The starting design was a 93-residue minibinder directed at 2-amino-4-hydroxy-6-hydroxymethyldihydropteridine diphosphokinase, a folate-pathway enzyme from Moraxella cuniculi.

Target: MKVQEAVLCLGSNYRAEQGFDVALDKLGRLGSLRLSQVIQGADIEARSSLIYHNVCVHLQLYQDIAHDSLQQQLKQIEKLCGRDEHKKTAEFDYQVALDIDILAVCIKNNWQVNPKRLPFKAHERIGIQQLASFLL

Starting binder: VDADRLFSVMAQELGYLSGRVARLFVRLQFALAPELRAAAASGRLDGITLAEFRDQFSRFIADQRRAEADEDVDDEDDRRSIRRFVDLIREQL

The two are predicted to dock like this:
Amino acid sequence: MKVQEAVLCLGSNYRAEQGFDVALDKLGRLGSLRLSQVIQGADIEARSSLIYHNVCVHLQLYQDIAHDSLQQQLKQIEKLCGRDEHKKTAEFDYQVALDIDILAVCIKNNWQVNPKRLPFKAHERIGIQQLASFLL
Amino acid sequence: VDADRLFSVMAQELGYLSGRVARLFVRLQFALAPELRAAAASGRLDGITLAEFRDQFSRFIADQRRAEADEDVDDEDDRRSIRRFVDLIREQL
């Protein structure tokens, strides 16, 4: 099954501007982008004083790709920003340089949301309202 | 000027962007949002210090126009998006 479009959520509590910059460069090679505003908030679990930033991205792929291929490319982008299991030392356990979550995909002109992603989180709802309100 | 409103309008009005212009939009949000938050925390609605905001915005725009002139932004779609970007900000100020 080939994905035509995706709605993503980028998140970071560590060097967010740098991580988002890398992510958008790579995503922009895959397709054209619409962005939500960047949302700033405290860590929900309160395990660190680091500030979380999130931005939603509507990706319109230049060429349709398999869902697994999209997931693999997103994991590679996360690794470029330092998402590496063996680099989690005790003093840096709470740092998230970049997470990319797939909120929805469009396949054969039909949008699909993973039921495990529902209900959308508060910051995700803000971004979805701006980019793809039909998903709400 | 409310940062949430400005960036919400920009998110909805800019349309599809290249990665280059998308990165500029995110950089703007990181560059301007702290000043707006500081003004809000002081309890001054008009005390965002419009002169300081306009100075920061003017520098950001000058930097983006210089980057465009450096010829790594020679795509007409990107130039159109940057002009739209600037126009939307001016409409909200």
């Amino acid at each position: 099954m080939k994905v035509q479009e995706a709605v993503l959520c980028l998140g970071s509590n560590y060097r967010a501007e740098q991580g988002f910059d890398v992510a958008l460069d790579k995503l922009g090679r895959l397709g054209s982008l619409r962005l939500s505003q960047v949302i700033q908030g405290a860590d929900i679990e309160a395990r660190s004083s680091l500030i979380y930033h999130n931005v939603c991205v509507h990706l319109q792929l230049y060429q349709d790709i398999a869902h697994d291929s999209l997931q693999q490319q997103l994991k590679q982008i996360e690794k470029l920003c330092g998402r590496d299991e063996h680099k989690k030392t005790a003093e840096f356990d709470y740092q998230v340089a970049l997470d990319i979550d797939i909120l929805a995909v469009c396949i054969k002109n039909n949008w699909q949301v993973n039921p495990k992603r529902l209900p959308f989180k508060a910051h995700e709802r803000i971004g979805i309202q701006q980019l793809a309100s039909f998903l709400l | 000027v409310d940062a949430d409103r400005l960036f919400s309008v920009m998110a909805q009005e800019l349309g599809y962007l290249s990665g280059r212009v998308a990165r500029l939009f995110v950089r703007l949000q990181f560059a301007l949002a702290p000043e707006l938050r500081a003004a809000a925390a002081s309890g001054r609605l008009d005390g965002i210090t419009l002169a300081e905001f306009r100075d920061q915005f003017s520098r950001f725009i000058a930097d983006q126009r210089r980057a465009e002139a450096d010829e790594d932004v020679d795509d007409e779609d990107d130039r159109r998006s940057i002009r739209r970007f600037v126009d939307l900000i001016r409409e909200q100020l």

Every structure and effect on binding described here came from computer modelling, with nothing measured.

The binder lay against the target with its first two helices and the loop between them. On helix 1, D4 and S8 hydrogen-bonded to target Q37 and Q130. In the loop, Y16 covered target strand residues around R34 and H58, while L17 made a backbone hydrogen bond with target L33.

Helix 2 set A22, F25, V26 and F30 against a largely hydrophobic stretch that included target F20, L24, L33, L35 and V38. Alongside, binder R23 and R27 formed salt bridges with target D21, and Q29 hydrogen-bonded to the backbone of target V38. Each mutant was built from, and compared with, the best design so far, the incumbent.

## Mutant 1

S58L+V86E was expected to enhance affinity, and became the incumbent. These positions, on binder helices 3 and 4, had no stable contact with the target before or after. Binder R37 actually let go of target Q40, and Y16 stopped packing against target H58, so the contacts did not explain the gain. An effect on the binder's own fold was one possibility.

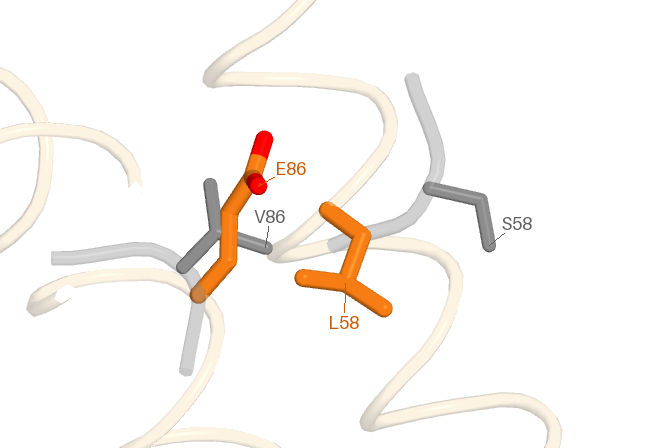
S58L+V86E, with no target residue near enough to draw; close-ups show old side chains in gray, new ones in orange and target residues in blue. Dashes in these pictures mark polar contacts in a single prediction; the text counts only contacts that most of the models share.

## Mutant 2

With Q12D+Q29T, predicted binding was reduced. On helix 1, the shorter aspartate scarcely reached target Q130, where Q12 had rested. On helix 2, threonine still touched target V38 but lost the hydrogen bond to its backbone and the packing against target Q37. Glutamine's reach may have mattered at either position.

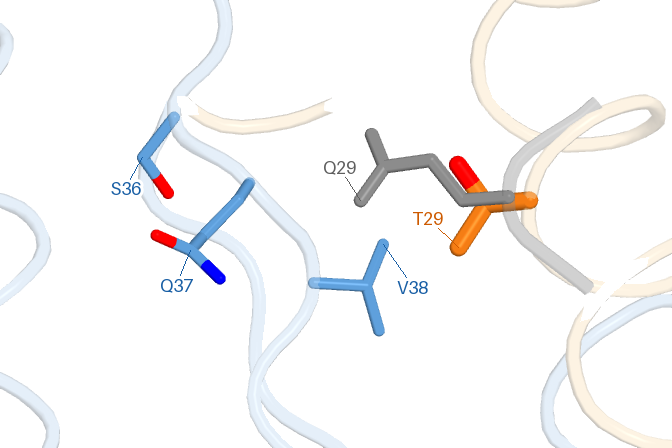
Q29T beside target S36, Q37 and V38.

## Mutant 3

L17M+G19Y was predicted to be damaging. The loop's backbone bond to target L33 survived, and methionine added packing there. Tyrosine, replacing a glycine that only grazed the target, settled against target D25 and G28. Extra contact thus brought no benefit, perhaps because a ring fitted poorly at the start of helix 2.

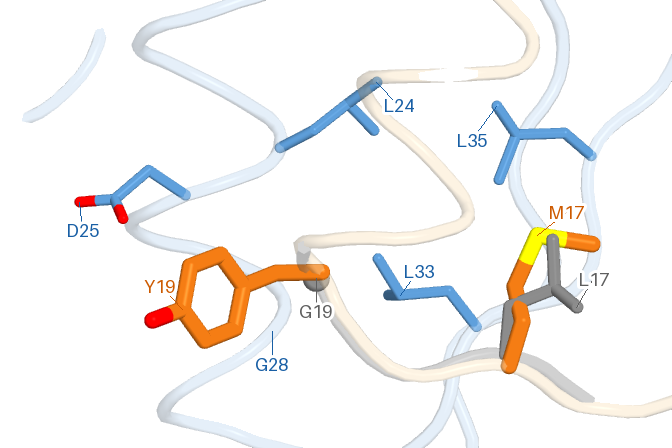
L17M+G19Y near target L24, D25, G28 and L33.

## Mutant 4

Predicted binding was essentially unchanged by Y16R+V26A, and the incumbent stayed. Arginine gave up tyrosine's hydrogen bond to target H58, but formed a salt bridge with target E5 and a hydrogen bond with target Q60. Alanine largely withdrew from target F20 and L24, which valine had packed against. Both changes may have been mild, or a gain may have offset a loss.

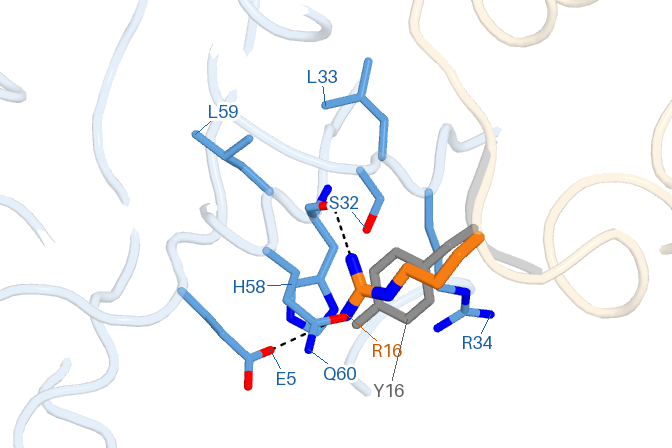
Y16R among target E5, S32, R34, H58 and Q60.

## Mutant 5

A22Y+F30L was expected to reduce affinity sharply. Tyrosine added target R34 to alanine's contacts with target L33 and L35, while nearby binder F25 lost its hold on L35. Leucine at position 30 kept target A16, E17 and H53 but no longer reached F20 or V38. Crowding at one site and underfilling at the other were both plausible.

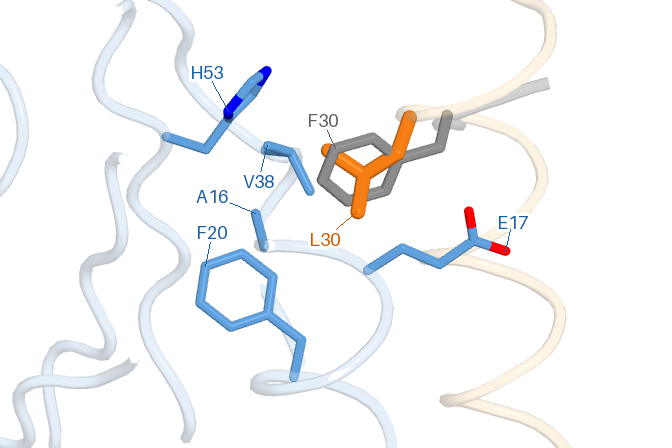
F30L with target A16, E17, F20, V38 and H53.

## Mutant 6

A11P+F25M was predicted to be tolerated, without displacing the incumbent. Proline shifted position 11 from target S36 toward Q130 and L131, and binder S8 and Q12 lost their contacts with Q130. Methionine only brushed target L35, on which F25 had packed. Either those contacts were dispensable, or new ones, including binder F7 against target Q37, compensated.

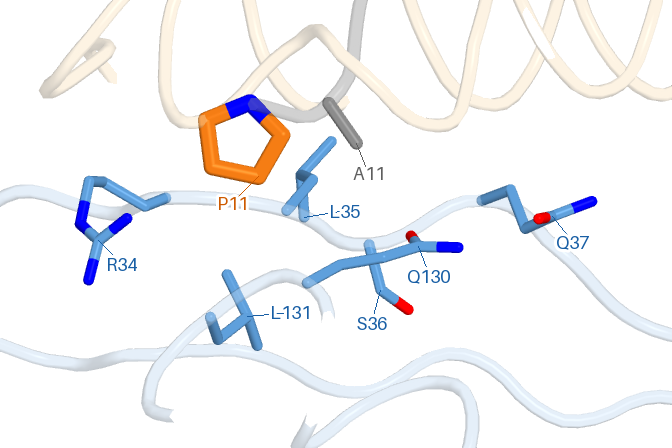
A11P near target S36, Q130 and L131.

## Mutant 7

For A22W+R23F, predicted binding was greatly reduced. Tryptophan spread beyond alanine's site onto target L24 and D25. Phenylalanine still touched target D21, but could not replace arginine's salt bridges to D21 and D25. The pair put bulk into an apparently tight spot and removed a positive charge beside an acidic patch, and either could have been costly.

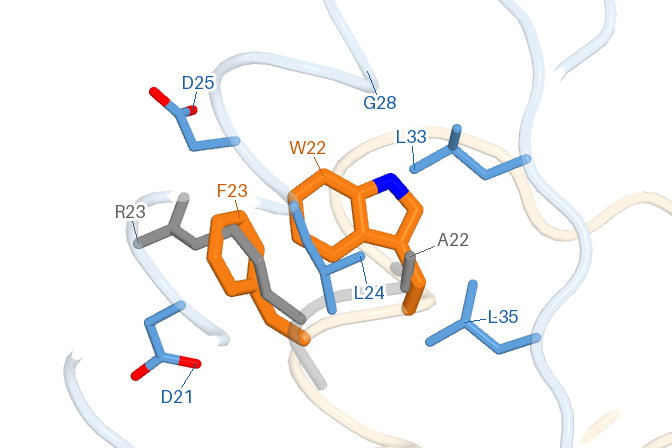
A22W+R23F facing target D21, L24, D25, L33 and L35.

## Mutant 8

A22T+F25M was predicted to be severely damaging. Threonine touched target L24 as well as L33 and L35, methionine again barely met L35, and binder helix 1 lost contacts with target S36 and Q130. Since F25M had been tolerated alongside A11P, suspicion fell on A22T. Even a small branched, polar side chain seemed ill suited to this cluster of leucines.

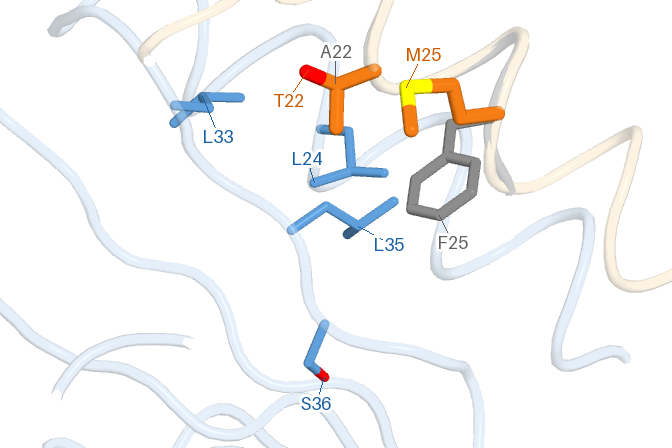
A22T+F25M against target L24, L33 and L35.

## Mutant 9

F7V+F30I was expected to reduce affinity. Valine on helix 1 packed against target Q37, which F7 had hardly touched, though binder D4 lost its hydrogen bond there. Isoleucine retained only target E17 and F20 from phenylalanine's contacts, leaving A16, V38 and H53. As with leucine, an aliphatic side chain seemed unable to span the site as the ring had.

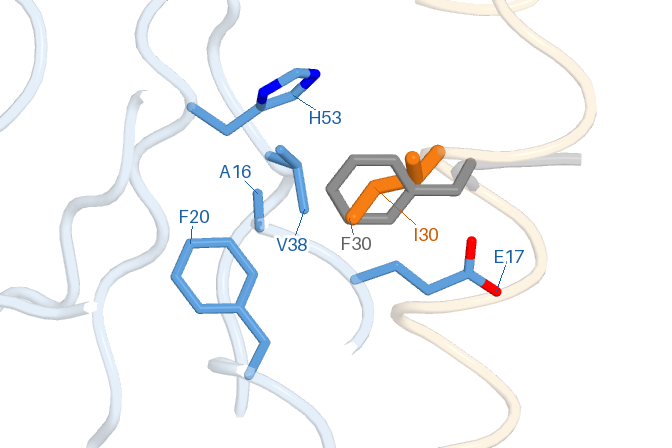
F30I with target A16, E17, F20, V38 and H53.

## Mutant 10

Predicted binding was drastically reduced with G19F+Q29L. The modelled complex was too uncertain for new contacts to be read. Chemically, leucine could not make Q29's hydrogen bond to the backbone of target V38, and phenylalanine needed room where G19 had lain near target L24, G28 and L33. Either might have unsettled helix 2.

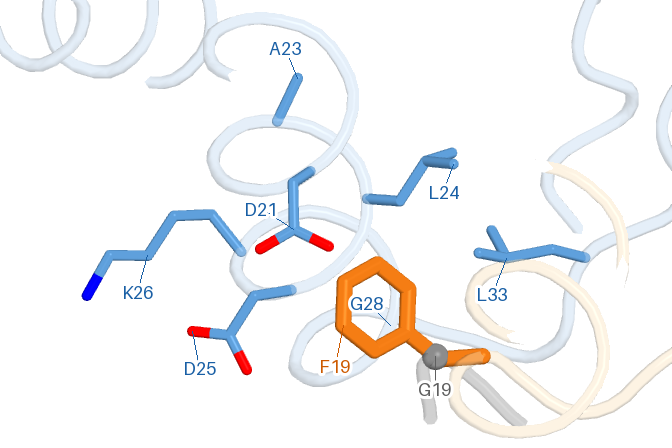
G19F, overlaid on the incumbent's pose, near target L24, D25, G28 and L33.

## Mutant 11

A22K+F30P was predicted to be highly damaging, and no reliable binding arrangement emerged. Lysine would have brought a long, charged side chain to alanine's place against target L33 and L35. Proline removed the ring that had covered target F20 and V38, and, lacking a backbone NH, could also have distorted helix 2.

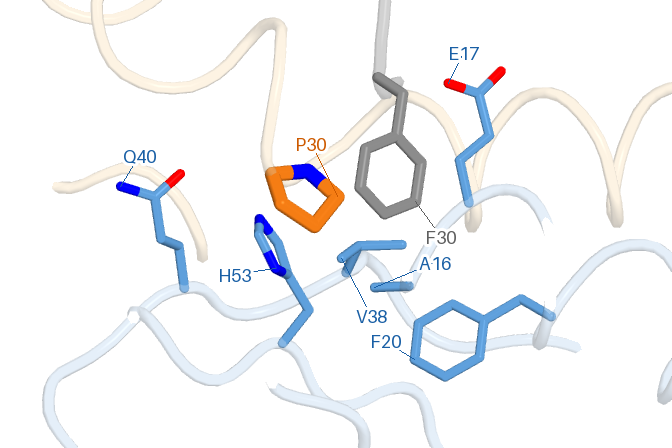
F30P, superimposed on the incumbent's pose, near target F20, V38 and H53.

## Mutant 12

L17P+V26M was expected to reduce affinity substantially. Proline touched target R34 but lost the backbone hydrogen bond to target L33 that had tied the loop to the strand. Methionine extended beyond valine's contacts to target E17 and D21, while binder A22 and R23 each lost some packing. The missing bond was an attractive explanation, though methionine's length could also have contributed.

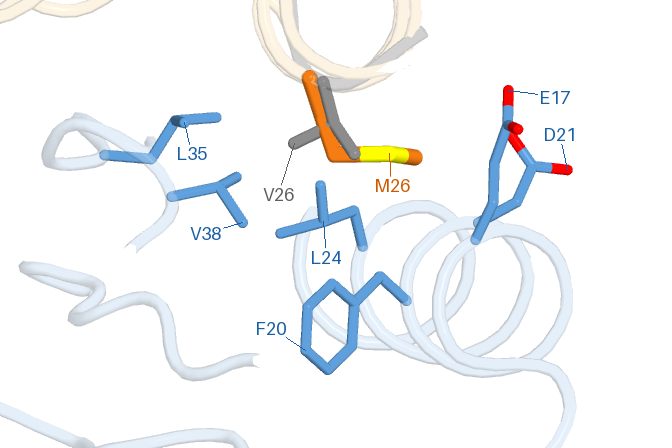
V26M among target E17, F20, D21 and L24.

## Mutant 13

With L17W+A22Y, predicted binding was again much reduced. Tryptophan preserved the backbone bond to target L33 and added no contacts. Tyrosine lay across target L33, R34 and L35, as it had in mutant 5. The recurring loss suggested that position 22 lacked room for a ring, although tryptophan's share remained unknown.

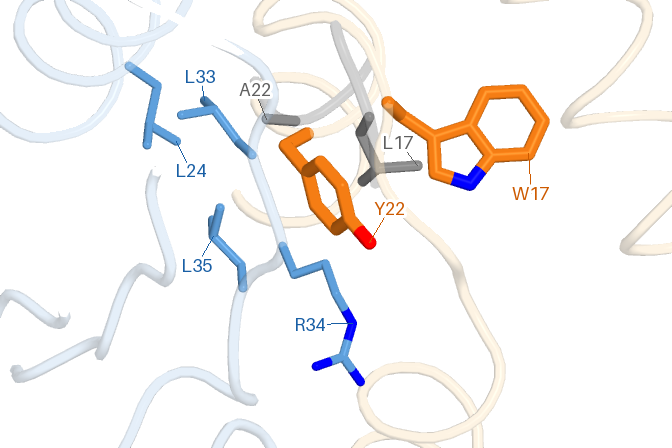
L17W+A22Y beside target L33, R34 and L35.

## Mutant 14

V26I+F30I was predicted to be damaging. Isoleucine at 26 kept valine's contacts and also reached target L35 and V55. At 30, isoleucine once more touched only target E17 and F20, and binder D4 again lost its bond to target Q37. Added packing nearby apparently could not make up for the missing phenylalanine.

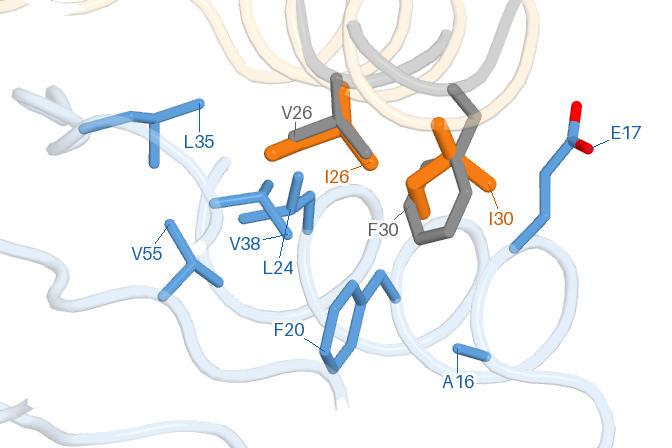
V26I+F30I against target E17, F20, L24, L35 and V55.

## Mutant 15

R27Q+F85M was predicted to be advantageous, and became the incumbent. Glutamine on helix 2 replaced arginine's salt bridge to target D21 with a hydrogen bond, while position 85 on helix 4 remained without lasting target contact. Binder Y16 regained its packing on target H58, and R23 kept its salt bridge to D21 but lost the one to target D25. Perhaps D21 needed only one charged partner, but the gain could not be assigned to either mutation.

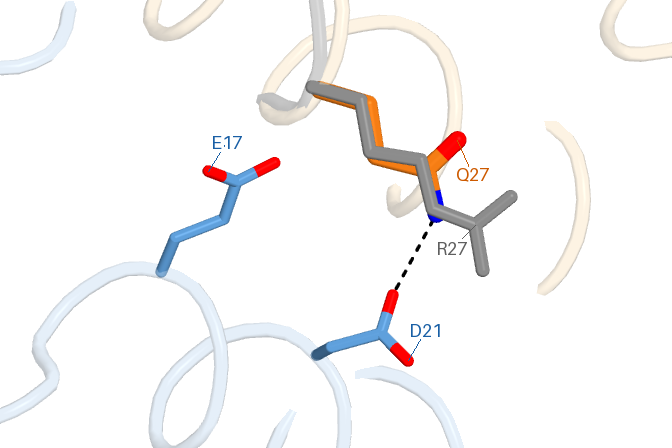
R27Q near target E17 and D21.

## Mutant 16

Against the new incumbent, A11P+Y16F was expected to reduce affinity. Phenylalanine kept tyrosine's packing but, without the hydroxyl, lost the hydrogen bond to target H58. Proline added contact with target L35, while binder S8 and Q12 again released target Q130. Because A11P had been tolerated in mutant 6, the hydroxyl was the likelier cause, though the background differed.

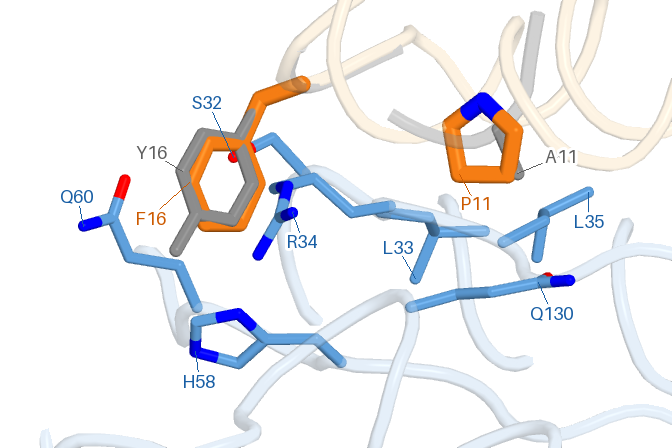
A11P+Y16F with target R34, L35, H58, Q60 and Q130.

## Mutant 17

A22L+Q29L left predicted binding severely reduced, with no dependable model of the complex. Leucine at 22 matched the hydrophobic character of target L33 and L35 but was much larger than alanine. Leucine at 29 again removed the amide that had bonded to the backbone of target V38. Both positions had figured in earlier losses, so neither could be singled out.

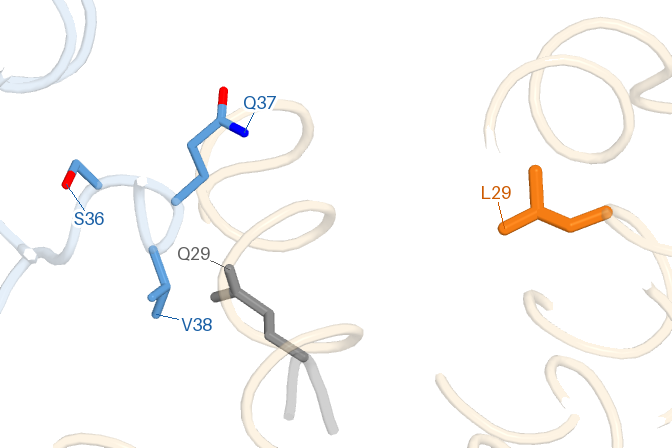
Q29L, placed on the incumbent's pose, beside target S36, Q37 and V38.

## Mutant 18

F7S+Y16H was predicted to be damaging. Serine, like F7 before it, had only marginal contact with target Q37. Histidine kept much of tyrosine's packing but lost target Q60 and the hydrogen bond to target H58. Taken with the phenylalanine and arginine mutants, this suggested that position 16 benefited from a long side chain with a polar tip, though F7S might also have mattered.

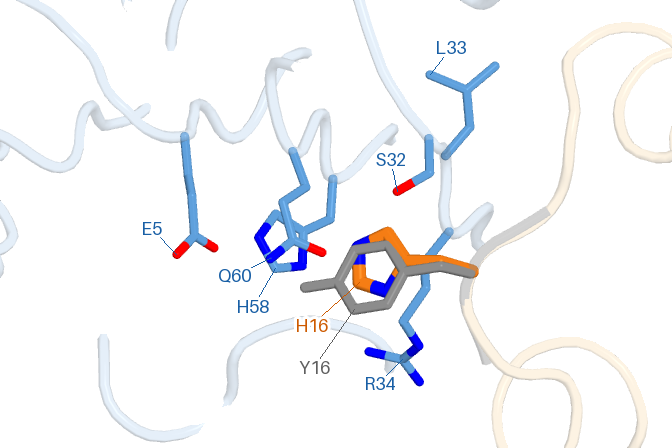
Y16H among target S32, R34, H58 and Q60.

## What the target wanted

The best design was mutant 15, carrying R27Q+S58L+F85M+V86E, and its predicted binding was greatly improved over the start, with a confidently modelled interface.

Final binder: VDADRLFSVMAQELGYLSGRVARLFVQLQFALAPELRAAAASGRLDGITLAEFRDQFLRFIADQRRAEADEDVDDEDDRRSIRRMEDLIREQL

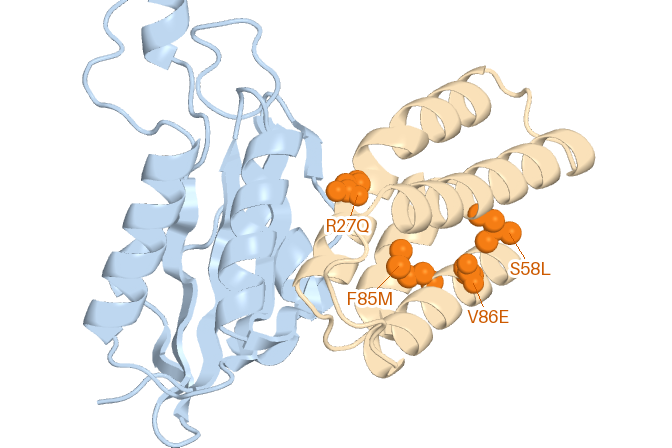
The final complex, with the target in pale blue, the binder in pale orange and side chains that differ from the start as orange spheres.

Only one retained mutation touched the target, so the rest of the binder deserved attention too. Since mutations always came in pairs, preferences at single positions remained inferences.

On binder helix 2, the predictions favored a small alanine at 22 against target L33 and L35, a compact hydrophobic residue at 26, and phenylalanine at 30 across target F20, V38 and H53. They also favored glutamine at 29 for the backbone of target V38, and arginine at 23 for target D21, with neutral glutamine sufficient at 27. In the loop, they favored an intact backbone hydrogen bond from 17 to target L33, and a side chain at 16 able both to pack and to hydrogen-bond, such as tyrosine or possibly arginine. Binder positions 11 and 25 appeared more forgiving.

The changes to avoid, on these predictions, were anything larger than alanine at 22, rings at 19, proline at 17, and loss of the amide at 29 or the aromatic ring at 30.